Student: The target is a DUF952 domain-containing protein, with this sequence: MSIILHITSRRQWRQSKIAREYRDDTLDSDGFIHCSTLEQIIKVANALFHGRRDLVLLCIESDRVKAEIKYEGVKGGELYPHIYGPLNIDAVINVLDLKPDKNGMFQLPRELTVCPDKNYTA

The starting nanobody, numbered sequentially along its chain, is: QVQLQESGGGLVQAGGSLRLSCAASGSVFPPEYMGWYRQAPGKLRELVAAIDRGSNTSYADSVKGRFTISRDNAKNTVYLQMNSLKAEDTAVYYCNAFEIDGGMYALYWGQGTQVTVSS

Computed backbone of the complex, before any changes:
């Protein structure tokens, strides 16, 4: 059992609950939904989503995802989880607000920091 | 293909200063995000300071007011000015950069530079 994480807007998440599946725009453009591990997520948030105040963090149980998950990356770089298809919403086990600080930078939500020792999640 | 090279580490007495540099080479500068991390023996790697493409910065609470991250786009270099150094700042300091390359997330790390603060 492992948790992977995905950042999206509150609006898009609400629409996905109505549709009963989640589709990120990158599924069409890149062929997959971008996900991150716990150790990767804040770097992604700060790099791509700086200052955004409308975000949620989807906590996804990878064993429940119906589409194929591949860990991929550029040569010599970190591997990121990619979901190759629509995300079934029953794989999302928690949804957390992802709010920036006054400088527009993100920190790991408190709900994820109270877990013991991050080194054992990978 | 971003490559990162840290420099400026060394041995310094408590209360002293060091300036770390992280020179980037590759196809695009500035990258989406650059950060300084540190890892002391037996401890987890922690974020120290970060700067994004828009020059917005963030700092760990333990270094606020003592450390400053900055960027010189003309030199493709990010700096960490470390003032009022304490023994607890002793660690290997790593620069990283985050880029999007062909639709793929790319995170690059430097080799690290040792900072040792003697009391």
């Amino acid at each position: 059992m492992s948790i992977i994480l995905h950042i999206t807007s509150r609006r898009q998440w609400r629409q996905s609950k109505i549709a009963r599946e989640y589709r990120d725009d990158t599924l069409d453009s890149d062929g997959f939904i971008h996900c991150s591990t716990l150790e990767q997520i804040i770097k992604v948030a700060n790099a791509l989503f700086h200052g955004r105040r409308d975000l949620v963090l989807l906590c996804i149980e990878s064993d429940r995802v119906k589409a194929e998950i591949k860990y991929e990356g550029v040569k010599g770089g970190e591997l990121y989880p990619h979901i190759y298809g629509p995300l079934n919403i029953d794989a999302v086990i928690n949804v957390l607000d992802l709010k920036p600080d006054k400088n527009g930078m993100f920190q790991l939500p408190r709900e994820l920091t109270v877990c013991p020792d991050k080194n054992y999640t990978a | 293909q971003v490559q990162l090279q840290e420099s400026g580490g060394g041995l310094v007495q408590a209360g002293g200063s060091l300036r770390l540099s992280c020179a980037a080479s590759g196809s695009v500068f500035p990258p989406e995000y650059m950060g300084w991390y540190r890892q002391a023996p037996g401890k987890l790697r922690e974020l120290v300071a970060a700067i994004d493409r828009g020059s917005n910065t963030s700092y760990a609470d333990s270094v606020k007011g003592r450390f400053t991250i900055s960027r010189d786009n003309a030199k493709n270099t990010v700096y960490l000015q470390m003032n009022s150094l304490k023994a607890e700042d002793t660690a290997v300091y790593y620069c990283n950069a985050f880029e999007i390359d062909g639709g793929m997330y790319a995170l690059y790390w430097g080799q690290g530079t040792q900072v040792t603060v003697s009391s």

Tutor: All the structures and binding effects discussed here are computed predictions, not measurements.

Student: What happens with M104T and Y105L together, in the binder's CDR3?

Tutor: The starting design has no reliable position on the target, so what M104 and Y105 touch is unknown. The variant scores below the start, which remains the parent, the design each edit builds on. Its own placement is also uncertain, so contacts offer no explanation, and neither edit can be singled out.

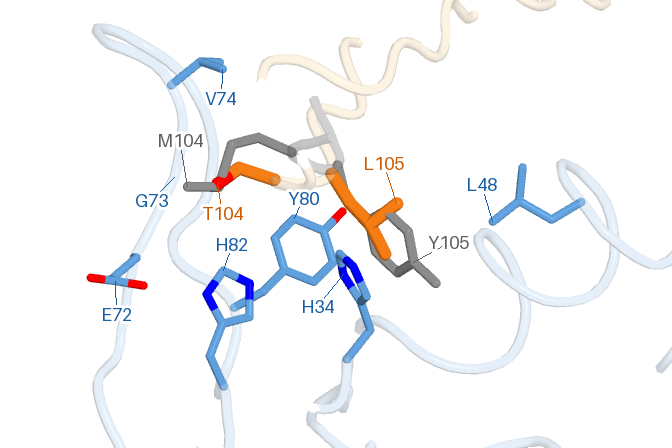
Binder edits M104T and Y105L, with old side chains in gray, new ones in orange and target residues, including H34, L48, V74 and Y80, in blue. Only one of the repeated predictions is pictured each time, with dashes for its possible hydrogen bonds; some don't hold up in repeat predictions, and the text doesn't count them.

Student: And F98W, in the same loop?

Tutor: The partners of F98 are equally unclear, and the predicted effect is negative. Tryptophan is a larger aromatic, but without a dependable pose we cannot tell whether size is the problem.

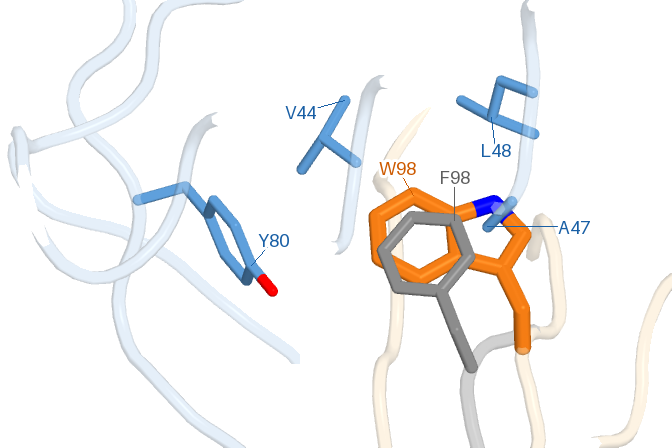
Binder edit F98W, with target V44, A47, L48 and Y80.

Student: What about a charge there, with F98K?

Tutor: That is also expected to reduce affinity, and the pose stays unresolved. Together, the two edits suggest that phenylalanine suits this position better than a bulkier ring or a flexible, charged chain.

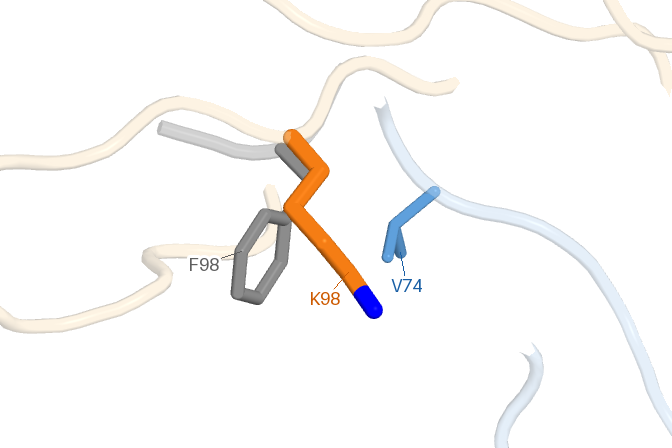
Binder edit F98K, with target V74 and the old binder laid onto the new pose.

Student: How does Y105Q fare on its own?

Tutor: It replaces a ring whose partners are unknown with a polar amide, and it scores below the parent. There is no trustworthy interface to show why.

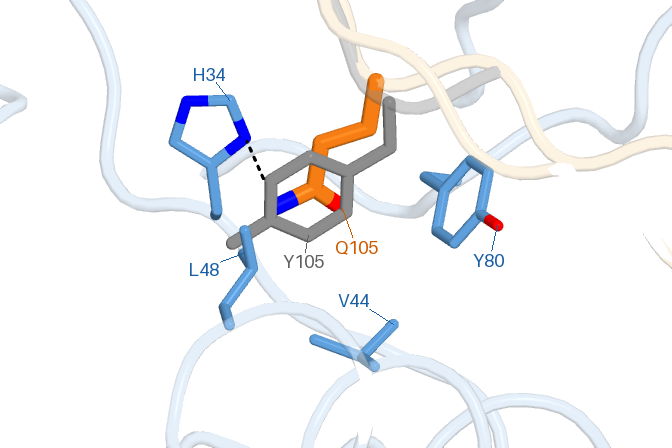
Binder edit Y105Q, with target H34, V44, L48 and Y80.

Student: And an acid, Y105D?

Tutor: The predicted effect is negative here too. Aspartate removes the ring and adds a charge, and the pose is too doubtful to separate those effects.

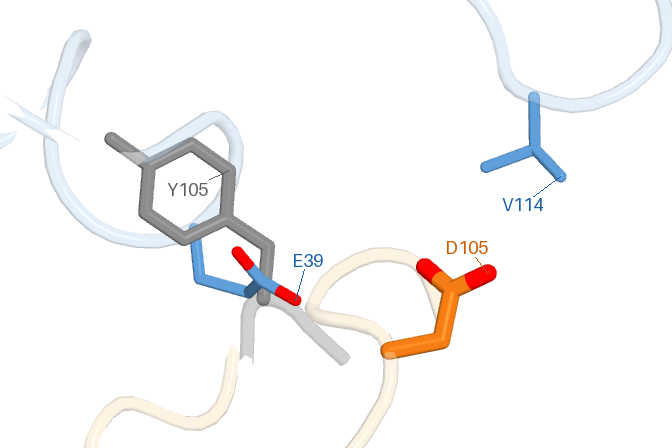
Binder edit Y105D, with target E39 and V114 and the old binder laid onto the new pose.

Student: What does Y105S do?

Tutor: It is expected to reduce affinity, again with no settled pose. Serine has a hydroxyl, as tyrosine does, so that group alone seems insufficient. Every replacement here removes the aromatic ring, which may be the part that matters.

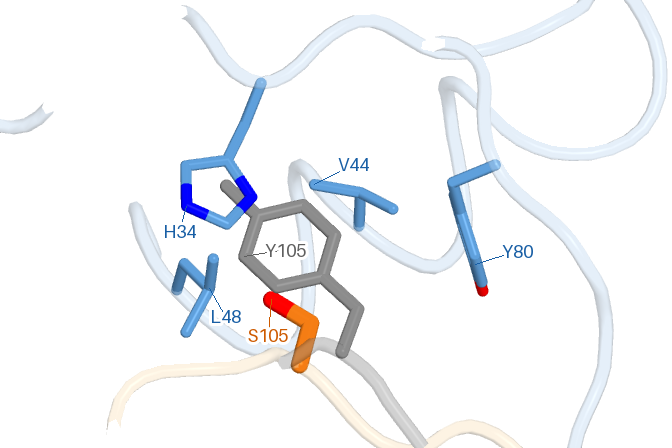
Binder edit Y105S, with target H34, V44, L48 and Y80.

Student: What about Y33L, in the binder's CDR1?

Tutor: No contacts can be assigned to Y33 in the starting design. The variant scores above it and becomes the parent. There is now a credible pose, in which L33 rests against N46 and A47 on a target helix. A smaller hydrophobic side chain may let the binder settle against that helix more easily than tyrosine does.

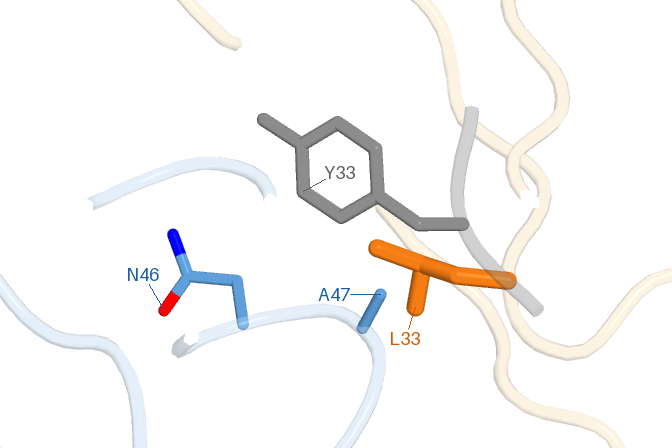
Binder edit Y33L, with target N46 and A47.

Student: With L33 in place, what does G103R do in CDR3?

Tutor: In the parent, the backbone of G103 hydrogen-bonds to target H34. The edit is expected to enhance affinity and is carried forward. R103 keeps that bond, lies against target D30 and F32, and hydrogen-bonds to the D30 backbone. The likely benefit is reach, since arginine's long chain and hydrogen-bonding tip engage surface that glycine cannot.

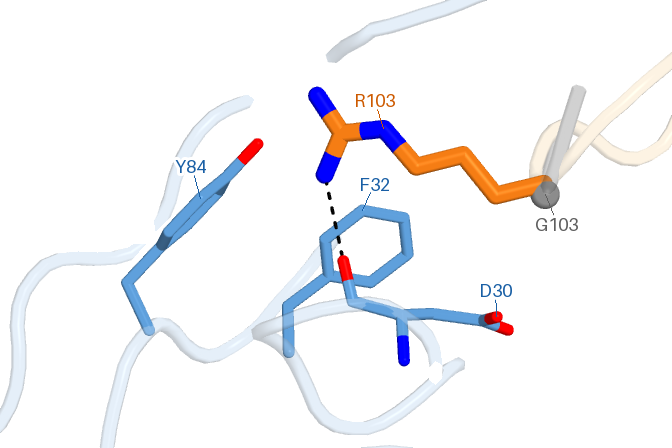
Binder edit G103R, with target D30, F32 and Y84.

Student: How about N56P, in CDR2?

Tutor: Binder N56 sits against target H50 and hydrogen-bonds to it. The variant scores far below the parent, so N56 stays. P56 makes no lasting contact with the target. Proline has no polar side chain to offer the histidine, and its rigid backbone may also distort the loop.

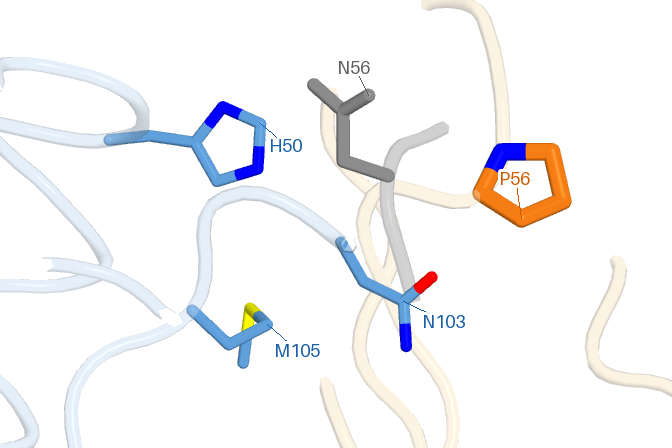
Binder edit N56P, with target H50, N103 and M105.

Student: What if D52K in CDR2 is combined with Y105T in CDR3?

Tutor: Binder D52 only grazes target N46, H50 and M105, while binder Y105 nestles among target H34, V44, L48 and Y80. The predicted effect is strongly negative, and neither edit is kept. The binder can no longer be placed with confidence. Removing the ring from a largely hydrophobic patch is a plausible cause, in line with the other Y105 edits, but the charge reversal at 52 could also be responsible.

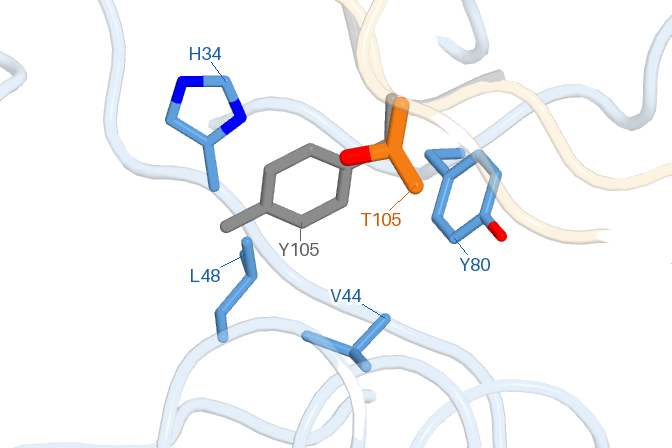
Binder edit Y105T, with target H34, V44, L48 and Y80.

Student: And I100P, in CDR3?

Tutor: Binder I100 makes a hydrophobic contact with target L48. The edit is expected to reduce affinity greatly and is dropped. P100 has no consistent partner, although binder M104 picks up target G73. The cost probably comes from losing the L48 contact, constraining the loop, or both.

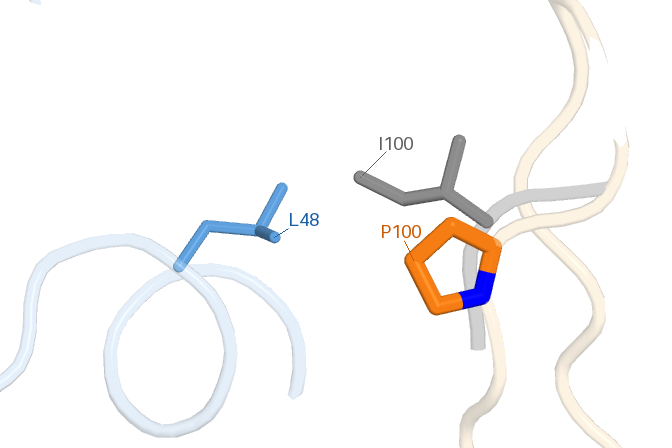
Binder edit I100P, with target L48.

Student: What does S58Y do in CDR2?

Tutor: Binder S58 touches target M105. This variant scores above the parent and takes its place. Y58 keeps that contact and also reaches target H50, both packing against it and forming a hydrogen bond.

The pose shifts as well. Binder L47 meets target M105, while binder D61 and the backbone of binder Y59 hydrogen-bond to target N103. Binder N56, M104 and L107 lose their packing against target H50, V74 and E78, respectively. Tyrosine may help by spanning two target residues, though the shift makes the cause hard to isolate.

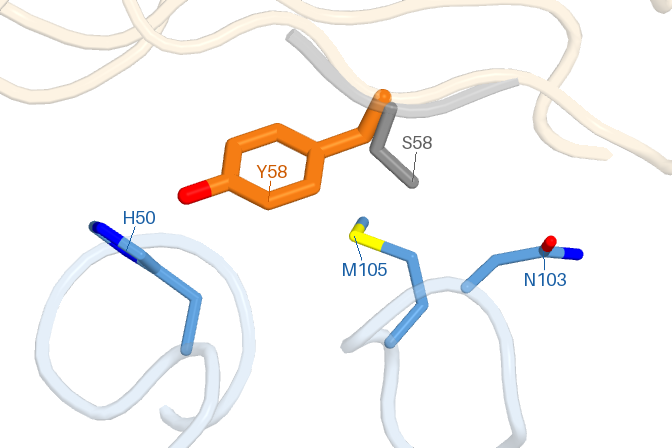
Binder edit S58Y, with target H50, N103 and M105 and the old binder laid onto the new pose.

Student: Back in CDR1, what about L33I?

Tutor: Binder L33 lies against target N46 and A47. The predicted effect is large and negative, so leucine stays. I33 touches only A47, and binder Y58 loses both its hydrogen bond to target H50 and its packing against target M105. Isoleucine is the same size as leucine but branches closer to the backbone. With tyrosine also scoring below leucine, this suggests that the helix calls for a particular shape, and that a mismatch disturbs nearby contacts.

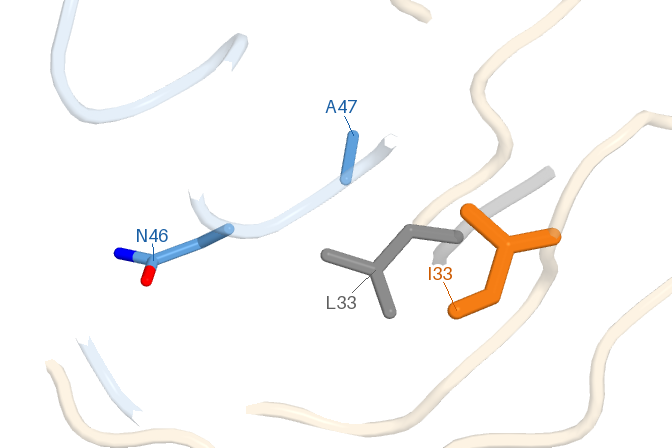
Binder edit L33I, with target N46 and A47.

Student: And Y58E?

Tutor: In the parent, Y58 contacts target H50 and M105, with a hydrogen bond to H50. The variant scores below the parent, so tyrosine is retained. E58 keeps only the M105 contact. Elsewhere, binder M104 and Y108 gain contact with target V74, and binder W109 hydrogen-bonds to target E78, apparently without making up the difference. Like serine, glutamate does not engage H50, which may be why tyrosine is preferred to both.

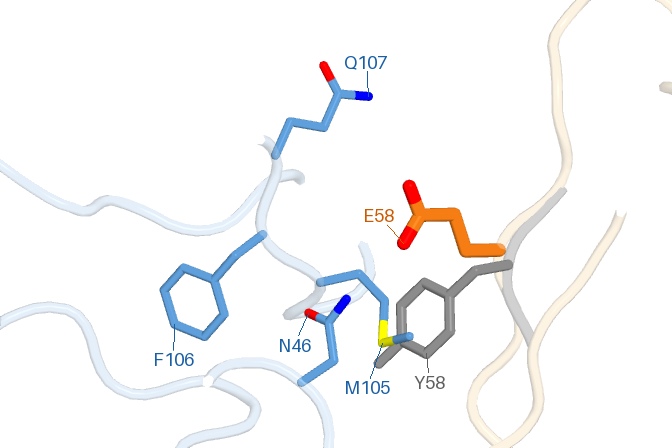
Binder edit Y58E, with target N46, M105, F106 and Q107 and the old binder laid onto the new pose.

Student: What happens with A106G and L107D together, in CDR3?

Tutor: Binder A106 rests on target V74, and binder L107 on target K43. The pair is expected to enhance affinity, and both edits are carried forward. G106 just brushes V74. D107 fits against target K43, E78 and Y80, forming a salt bridge with K43, a hydrogen bond to Y80 and a backbone-to-backbone hydrogen bond with E78. It also comes close to the negative charge of E78, a possible cost.

Binder Q1 now touches target K75, and binder N96 contacts and hydrogen-bonds to K43. The contacts that binder L47, Y59 and D61 gained with S58Y disappear. Pairing an acid with the lysine is a plausible source of the gain, but glycine may help the loop adjust, so neither edit can take the credit alone.

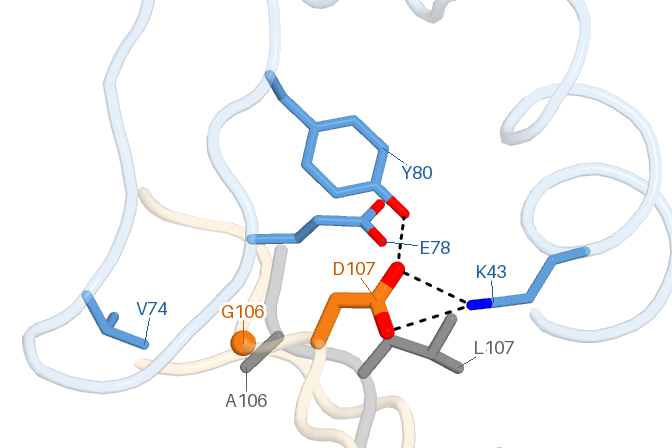
Binder edits A106G and L107D, with target K43, V74, E78 and Y80.

Student: How does D52N fare, in CDR2?

Tutor: In this parent, D52 has no persistent contact with the target. The predicted effect is positive, and the edit is kept. N52 only skims target N46, H50 and M105, but binder N56 gains a hydrogen bond to H50, and binder F98 gains packing against target Y80. The faint contacts of N52 explain little, so removing the charge may help indirectly.

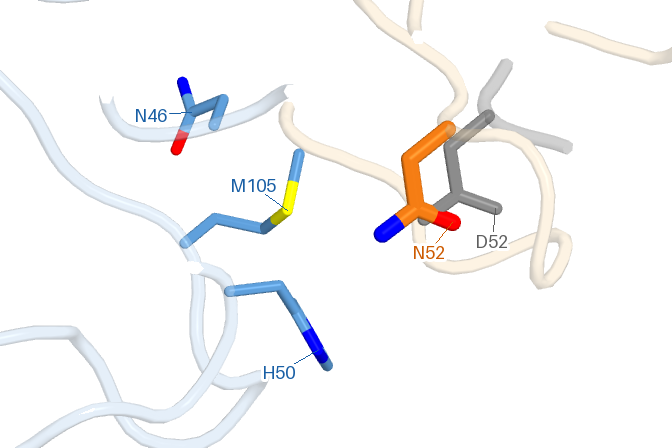
Binder edit D52N, with target N46, H50 and M105.

Student: Which design comes out best overall?

Tutor: That variant, which carries Y33L, D52N, S58Y, G103R, A106G and L107D. It scores far above the start, and its interface is predicted with confidence. Its sequence is: QVQLQESGGGLVQAGGSLRLSCAASGSVFPPELMGWYRQAPGKLRELVAAINRGSNTYYADSVKGRFTISRDNAKNTVYLQMNSLKAEDTAVYYCNAFEIDGRMYGDYWGQGTQVTVSS

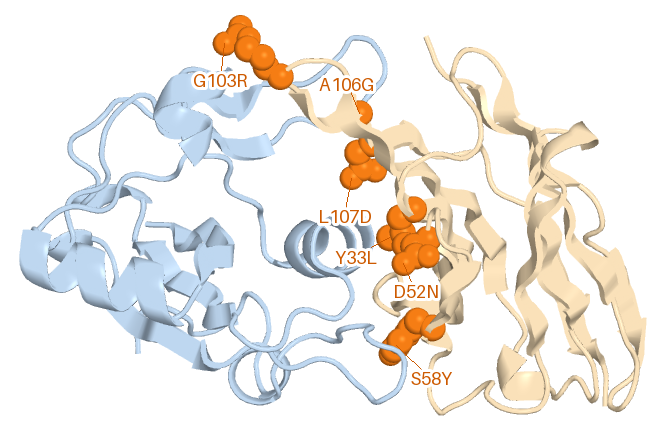
The whole final complex, with the target in pale blue, the binder in pale orange and the side chains that differ from the start as orange spheres.

Student: So what does this target want from a binder?

Tutor: The predictions favor a hydrophobic center in CDR3. Binder F98, I100 and Y105 gather around target L48, and the two rings also cover target V44 and Y80. Polar contacts flank this center: an arginine at binder 103 reaches target D30 and F32, and an aspartate at 107, introduced together with glycine at 106, pairs with target K43. Binder M104, Y108 and W109 extend the interface along the target's stretch from E72 to E78, though no variant isolates their contributions.

Outside CDR3, the predictions favor leucine at binder 33 against the target helix, a neutral asparagine at 52, and asparagine at 56 to hydrogen-bond to target H50. They also favor tyrosine at binder 58, which in the final model lies against target M105 and Q107 and hydrogen-bonds to Q107 rather than H50.

They argue against proline at binder 56 or 100, tyrosine or isoleucine at 33, glutamate at 58, tryptophan or lysine at 98, and giving up the aromatic ring at 105.